Interviewer: Which surface of the target does the binder cover?

Designer: A largely helical patch on an acyl carrier protein from Hyphomicrobiales, where acidic and hydrophobic side chains lie beside a short loop. All structures and binding changes here are computed, and none is confirmed by measurement.

Interviewer: The target sequence is: MSEKIEAELRNVLNELGLVQDVAGEVDEDIVFADLNADSLTLMDLCVALEERYDFIVEPADVMKQATLSNLARFIATRRPERA

The starting antibody Fv, numbered sequentially along each chain, is: VH: DVQLQESGPSLVKPSQTLSLTCSVTGDSVTRRSWSWIRKFPGNRLEYMGYVSIMGVTGYNPSLKSRISITRDTSKNQYYLDLNSVTTEDTATYYCANHPGEYWGQGTLVTVSA VL: DIVLTQSPATLSVTPGNSVSLSCRASQSINNFLHWYQQKSHESPRLLIKYATTRASGIPSRFRGRGRGTRFRLSINSVETEDFGMYFCQQSSSFNLTFGGGTKLEIK

A model of the two together, with the target as the first chain:
């Protein structure tokens, strides 16, 4: 379930220039503190998440999760149920 | 090969609105965050504001009541409007991405009666 | 606003010698500090992004270091084309701010 969200989040991070497209495998989790997500880019990430998953994500929520897999799990429990 | 070029007036009278255009080539205006930055006489740089990839705007609080930054994806341009200018707004104005790897040439705007 | 204090204001150097420029932040900005060079009548040129990463095409004699509140830009064996203004910029917190600059001039 959250593996699909993880893939979607990787695409969002790529669109925002925080990670590169990886044609090869990368199985390691993404640690947000290791990304160059400054004030402008972190706000864009939150806006992108709100548009995709239809609920508000604050910068603090992203950083609290610390990793991509945790953020994906957080989203999976918080997103609105499909109608 | 991203290139930026500022265009607009070089002379503006006090109390008028300063309007500048940044034309972007080599990339879409929606694929980066774009800034307006000005340099005053005496080599002081001031960040004015931005429009982001997602269309979020942010403005320097000292300018917030006077500044607007917008973009037009069909023309691949973004814009600065600065209202109610005074002689203290005389500066060289730059458009740039963030972090600023690409800059326009800069345009000197003089505010004078 | 986060204040960036650059020192010295002016640094005179003979070409071939090495220099180090300082930028100090009024609060922690992690690694969200960028260095620019600006020569007379030119636009700023990005040298270093995120404290330590050289921008594309920047010679290896330029090296950035630091984290938190204290940052330095080193120029190993200064060349004649290196003279000009150097600015630091933080992007940790909005509004983004610049330092007052260091003028690198020929001794």
């Amino acid at each position: 379930m959250s593996e699909k969200i993880e893939a979607e989040l990787r695409n969002v991070l790529n669109e925002l220039g925080l990670v590169q497209d990886v044609a090869g495998e990368v199985d390691e989790d993404i640690v947000f503190a290791d990304l160059n997500a400054d004030s402008l880019t972190l706000m864009d990430l939150c806006v992108a998440l709100e548009e995709r998953y239809d609920f508000i994500v604050e910068p603090a929520d992203v950083m609290k999760q610390a990793t991509l897999s945790n953020l994906a799990r957080f989203i999976a429990t918080r997103r609105p149920e499909r109608a | 090969d991203v290139q930026l070029q500022e265009s607009g007036p070089s002379l503006v009278k006090p109390s008028q609105t300063l309007s500048l255009t940044c034309s972007v080539t080599g990339d879409s205006v929606t694929r980066r965050s774009w800034s307006w930055i000005r340099k005053f006489p005496g080599n002081r740089l001031e960040y004015m504001g931005y429009v982001s990839i997602m269309g979020v705007t942010g403005y320097n609080p000292s300018l917030k009541s006077r500044i607007s930054i917008t973009r037009d994806t069909s023309k691949n341009q973004y814009y600065l409007d600065l209202n109610s200018v005074t002689t203290e707004d005389t500066a060289t104005y730059y458009c740039a991405n963030h972090p600023g790897e690409y800059w326009g040439q800069g345009t000197l705007v003089t505010v004078s009666a | 606003d986060i204040v960036l204090t650059q020192s010295p204001a002016t640094l005179s150097v003979t070409p071939g010698n090495s220099v180090s420029l300082s930028c100090r932040a009024s609060q922690s900005i992690n690694n969200f500090l960028h260095w620019y060079q600006q020569k007379s009548h030119e636009s700023p040129r990005l040298l270093i992004k995120y404290a330590t990463t050289r921008a594309s095409g920047i010679p290896s004699r330029f090296r950035g270091r630091g984290r938190g509140t204290r940052f330095r830009l080193s120029i190993n064996s200064v060349e004649t084309e290196d003279f000009g203004m150097y600015f630091c910029q933080q992007s940790s917190s909005f509004n983004l701010t610049f330092g007052g600059g260091t003028k690198l001039e020929i001794k």

Round one combines VL Asn31Asp, Tyr50Trp and Ser91Asp. Asn31 grazes the target's Asn36, Tyr50 packs against it, and Ser91 hydrogen-bonds to the target's Asp38 and Ser39. Is this an upgrade?

Designer: No, a large predicted downgrade, with no reliable pose. An acid beside Asp38 may be repelled, but the mutations can't be separated.

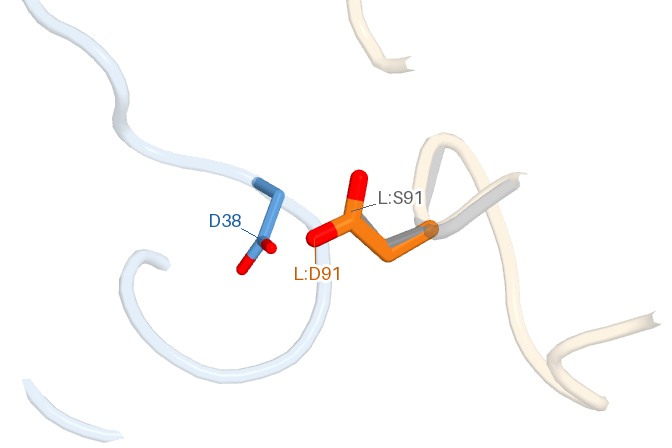
VL Ser91Asp overlaid on the earlier pose near Asp38, with old side chains gray, new ones orange and target residues blue. Throughout, dashed lines are the polar contacts of just the one model drawn; only those that persist from model to model count as bonds in the text.

Interviewer: VL Phe94Tyr changes a ring that brushes the target's Ser39 and Leu40. Does it leave predicted binding better or worse?

Designer: Far worse, in prediction. The tyrosine rests against the target's Met43 and Val47, which doesn't explain the drop.

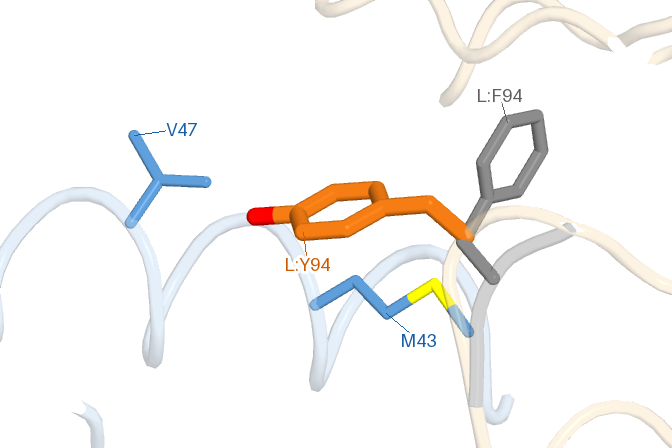
VL Phe94Tyr near Met43 and Val47, with the old binder overlaid on the new pose.

Interviewer: Take VH Tyr50Trp and Ser52Asp with VL Ser91Glu. VH Tyr50 lies against the target's Leu40, Ser52 hydrogen-bonds to its Asp44, and Ser91 holds Asp38 and Ser39. Is binding expected to rise or fall?

Designer: Fall sharply, most likely. No dependable pose emerges. Both new acids replace partners of target aspartates, so repulsion is plausible.

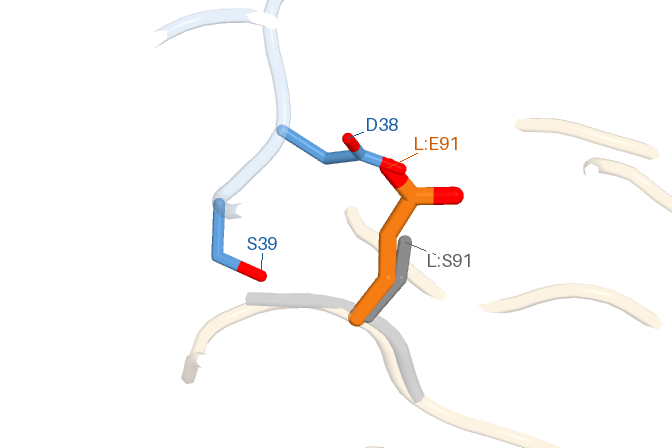
VL Ser91Glu overlaid on the earlier pose beside Asp38 and Ser39.

Interviewer: VH Val56 packs against the target's Val47. Is Val56Ile an upgrade?

Designer: No, a predicted downgrade. Isoleucine loses Val47 and only skims Asp44, perhaps because the larger side chain fits less well.

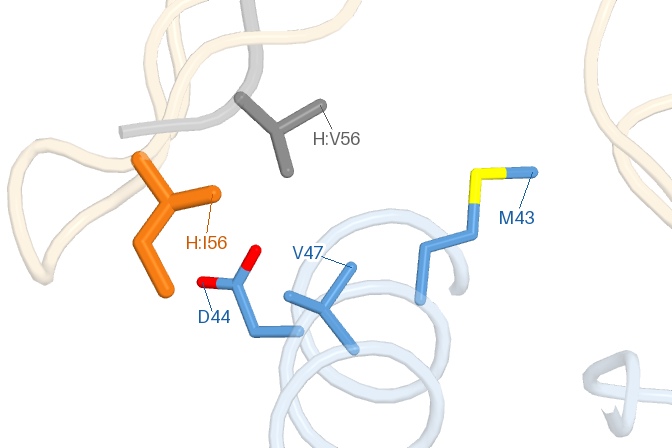
VH Val56Ile near Met43, Asp44 and Val47.

Interviewer: Next come VH Ser33Glu and Ser52Leu with VL Phe94Tyr. Ser33 grazes Leu40 and Asp44, Ser52 bonds to Asp44, and Phe94 brushes Ser39 and Leu40. Better or worse?

Designer: Neither; predicted binding looks about equal. Leu52 covers Leu40, Met43 and Asp44, and Tyr94 meets Ser39 and Met43. Glu33 touches Leu40 and hydrogen-bonds to the target's Thr41, but sits near Asp38 and Asp44. Packing may offset repulsion.

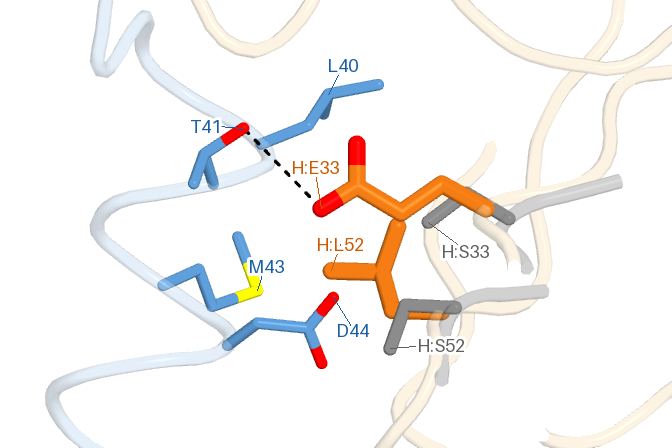
VH Ser33Glu and Ser52Leu among Leu40, Thr41, Met43 and Asp44.

Interviewer: Would VH Ser33Ile, at that same lightly touching serine, be expected to raise or lower binding?

Designer: Raise it, most likely, so it becomes the current lead. Isoleucine packs against Leu40, probably adding hydrophobic contact without bringing charge near the aspartates.

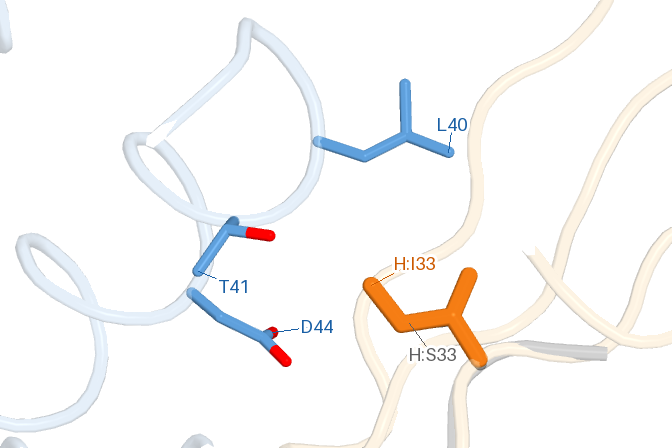
VH Ser33Ile near Leu40, Thr41 and Asp44.

Interviewer: VL Ser91Tyr replaces the serine bonded to Asp38 and Ser39. An upgrade?

Designer: No, a computed downgrade. The ring leans on Asp38, but this position's hydrogen bonds vanish, and packing apparently can't replace them.

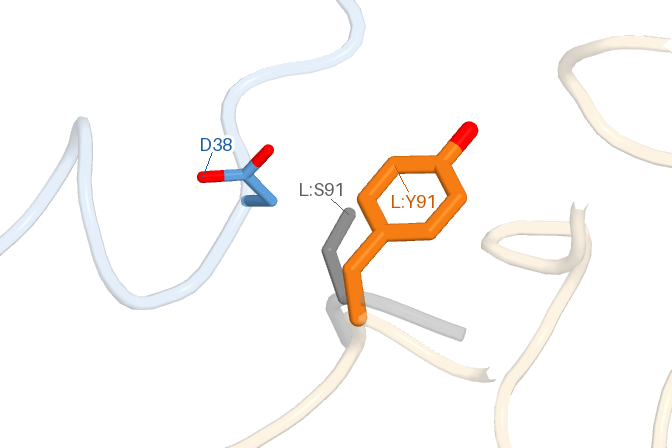
VL Ser91Tyr beside Asp38.

Interviewer: Tell me whether VH Tyr50Glu, changing the ring on Leu40, leaves computed binding better or worse.

Designer: Worse, as modelled. Glutamate still reaches Leu40, but a charged group is probably a poorer partner for leucine.

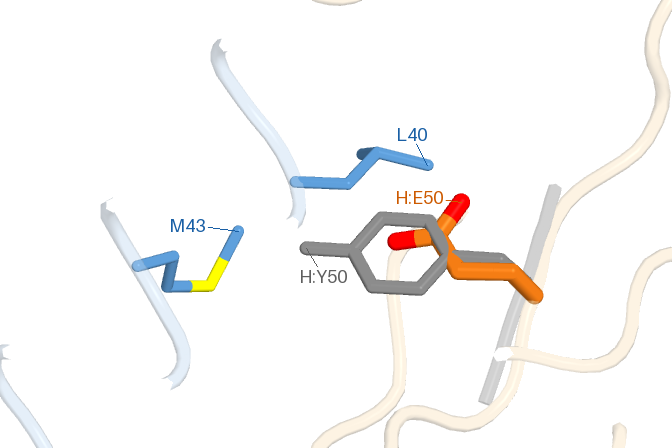
VH Tyr50Glu near Leu40 and Met43.

Interviewer: VL Asn31 only grazes Asn36. Is Asn31Lys predicted to raise or lower binding?

Designer: Raise it, by prediction, and it joins Ile33 in the current lead. Lysine packs against Asn36 and hydrogen-bonds to both it and the target's Leu35 backbone. Its length probably brings the loop within reach.

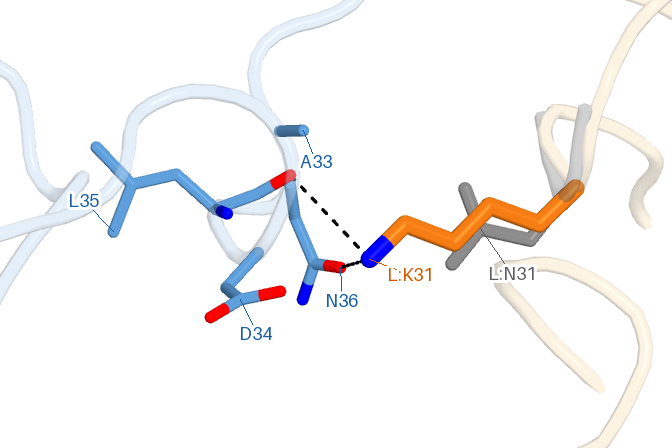
VL Asn31Lys beside Ala33, Asp34, Leu35 and Asn36.

Interviewer: VH Ser52Gly removes the side chain bonded to Asp44. Is that an upgrade?

Designer: No, more of a predicted sidegrade, and it isn't kept. Glycine hardly meets Asp44, while VH Val56 picks up Met43. That hydrogen bond seems dispensable.

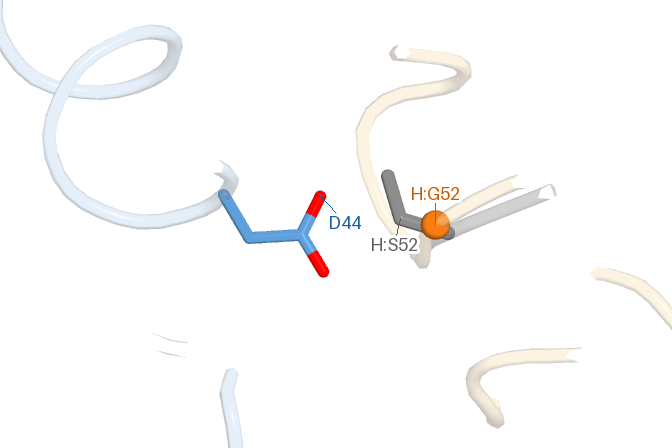
VH Ser52Gly beside Asp44.

Interviewer: Consider VH Ser52Leu and Met54Lys with VL Phe94Leu. Ser52 bonds to Asp44, Met54 contacts the target's Leu16, Asp44 and Ala48, and Phe94 brushes Ser39 and Leu40. Better or worse?

Designer: Neither; computed binding is about level, so the lead stands. Both leucines pack against Leu40 and Met43. Lys54 leaves Leu16 and forms a salt bridge with the target's Glu51. The new contacts bring no evident net benefit.

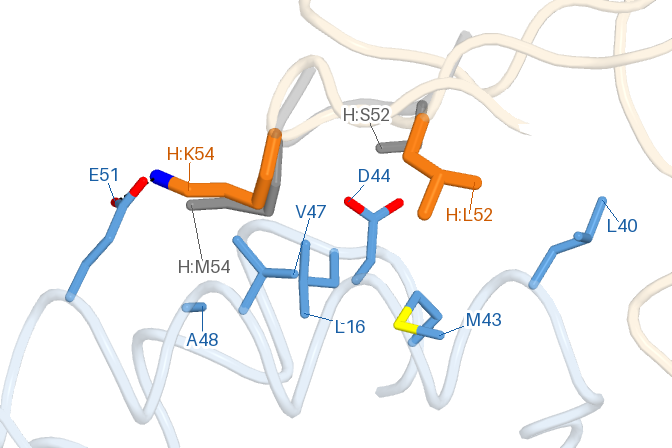
VH Met54Lys and Ser52Leu among Leu16, Leu40, Met43, Asp44, Val47, Ala48 and Glu51.

Interviewer: With Lys31 present, VL Ser91Tyr again replaces the partner of Asp38 and Ser39. Would it be expected to raise or lower binding?

Designer: The predicted effect is to lower it greatly. Tyrosine again trades hydrogen bonds for packing on Asp38, and Lys31 loses its bonds to the loop too. The bulk may disturb its neighbours.

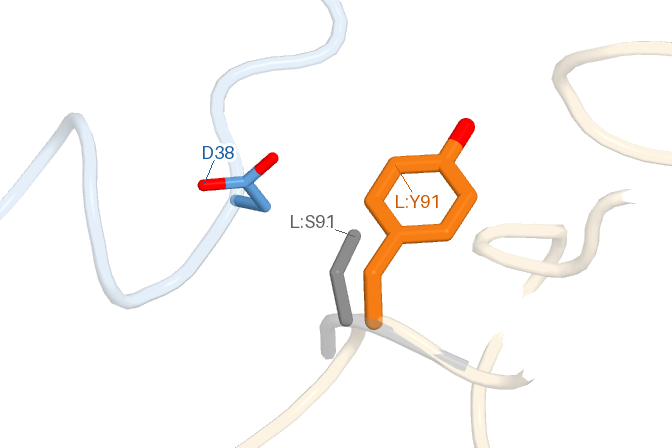
VL Ser91Tyr next to Asp38.

Interviewer: Now VH Ile33Ser and Met54Arg with VL Phe32Asn. Ile33 packs on Leu40, Met54 on Leu16, Asp44 and Ala48, and Phe32 on the target's Asn36, Ala37 and Asp38. An upgrade?

Designer: No, a large predicted downgrade. Arg54 forms salt bridges with the target's Glu15 and Glu51, but Ser33 scarcely reaches Leu40 and Asn32 keeps only Asp38. Lost packing may outweigh the charge pairing.

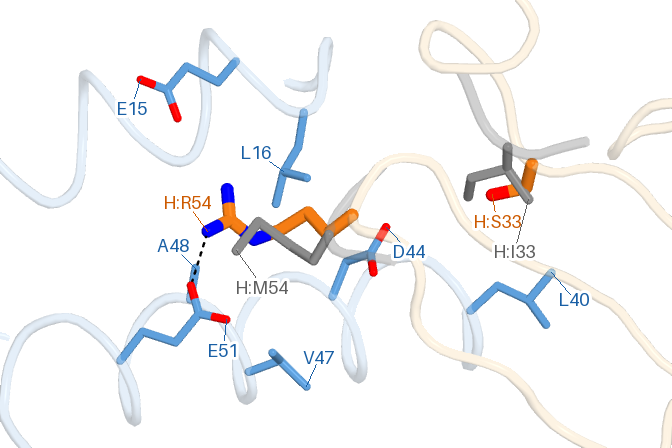
VH Met54Arg and Ile33Ser with Glu15, Leu16, Leu40, Asp44, Val47, Ala48 and Glu51.

Interviewer: What about VH Ser52Leu with VL Thr53Glu and Phe94Leu? Ser52 bonds to Asp44, Thr53 has no steady contact, and Phe94 brushes Ser39 and Leu40. Better or worse?

Designer: Better, in prediction, and all three enter the current lead. Leu52 covers Leu40, Met43 and Asp44, Leu94 covers Ser39, Leu40 and Met43, and Glu53 hydrogen-bonds to Asn36. The leucines only tied when paired with Lys54, so adding Glu53 or keeping Met54 may matter, but neither is isolated.

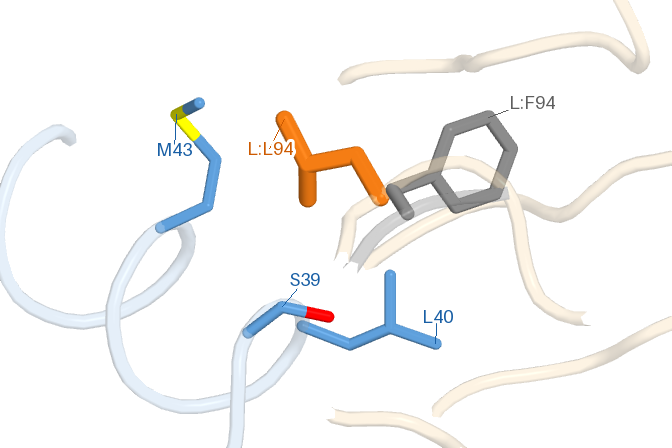
VL Phe94Leu against Ser39, Leu40 and Met43.

Interviewer: Take VH Leu52Ser, Met54Phe and Val56Ile. Leu52 covers Leu40, Met43 and Asp44, Met54 now lies on Asp44, Val47 and Ala48, and Val56 on Val47. Does modelled binding rise or fall?

Designer: It most likely falls. Ser52 regains its Asp44 bond, Phe54 reaches Glu15 and Leu16, and Ile56 keeps Val47. Losing the leucine's packing may contribute, though Ile56 also fared worse alone.

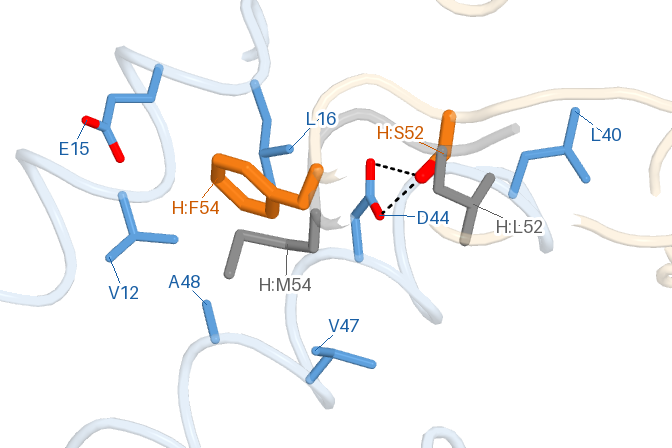
VH Met54Phe and Leu52Ser with Val12, Glu15, Leu16, Leu40, Asp44, Val47 and Ala48.

Interviewer: Next are VH Ile33Ser and Met54Arg with VL Lys31Asn. Ile33 touches Leu40, Met54 touches Asp44, Val47 and Ala48, and Lys31 bonds to Leu35 and Asn36. An upgrade?

Designer: No, a steep computed downgrade. Arg54 again pairs with Glu15 and Glu51, but Ser33 loses Leu40 and Asn31 bonds only to Asn36. Undoing two earlier gains could explain it, leaving arginine's own effect unknown.

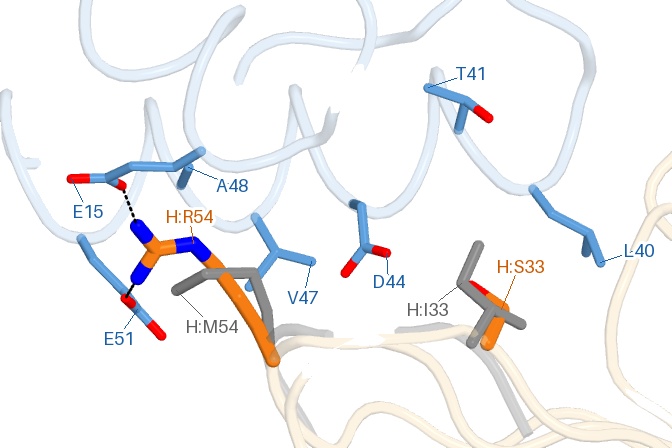
VH Met54Arg and Ile33Ser with Glu15, Leu40, Thr41, Asp44, Val47, Ala48 and Glu51.

Interviewer: VL Tyr50 now packs against Asn36 and Asp38. Does Tyr50Arg leave predicted binding better or worse?

Designer: Worse, as modelled. Arginine keeps only Asn36, while Lys31 loses its Leu35 bond and Glu53 its Asn36 bond. The ring may help organize this corner.

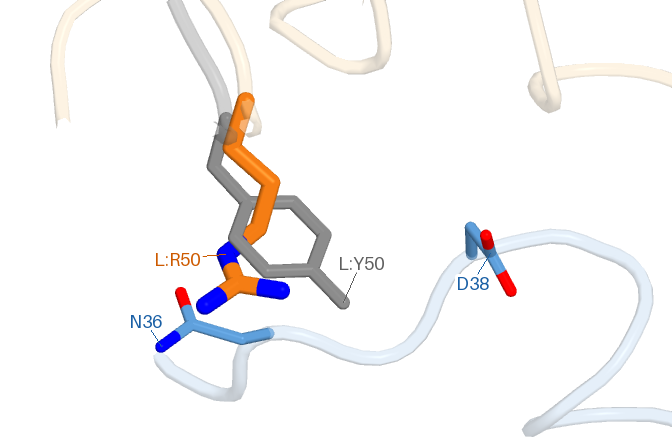
VL Tyr50Arg near Asn36 and Asp38.

Interviewer: Which design comes out best overall?

Designer: The one carrying VH Ser33Ile and Ser52Leu with VL Asn31Lys, Thr53Glu and Phe94Leu. It has a confidently modelled interface and is predicted to bind far better than the start.

Its sequence is: VH: DVQLQESGPSLVKPSQTLSLTCSVTGDSVTRRIWSWIRKFPGNRLEYMGYVLIMGVTGYNPSLKSRISITRDTSKNQYYLDLNSVTTEDTATYYCANHPGEYWGQGTLVTVSA VL: DIVLTQSPATLSVTPGNSVSLSCRASQSINKFLHWYQQKSHESPRLLIKYATERASGIPSRFRGRGRGTRFRLSINSVETEDFGMYFCQQSSSLNLTFGGGTKLEIK

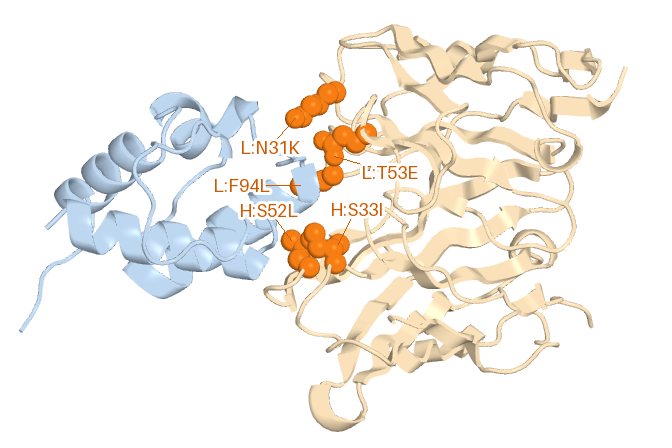
The final complex, with the target pale blue, the binder pale orange and side chains that differ from the start as orange spheres.

Interviewer: So what does this target want from a binder?

Designer: The predictions favor hydrophobic cover around its Leu40 and Met43, supplied by VH Ile33, Tyr50 and Leu52 and VL Leu94 and Leu96. Further along, VH Ile53, Met54 and Val56 pack against the patch spanning Leu16, Asp44, Val47 and Ala48.

At the target's Asp38 and Ser39, they favor hydrogen bonding: a small serine at VL 91, with VH His98 also holding Asp38. The loop around Asn36 suits long polar side chains, VL Lys31 and Glu53, beside the aromatic VL Phe32 and Tyr50.

They argue against bulk at VL 91, acids facing Asp38 or Asp44, enlarging VH Val56, and charged replacements for either Tyr50. Acidic as this surface is, no design that adds salt bridges from VH 54 is predicted to improve on the lead it came from.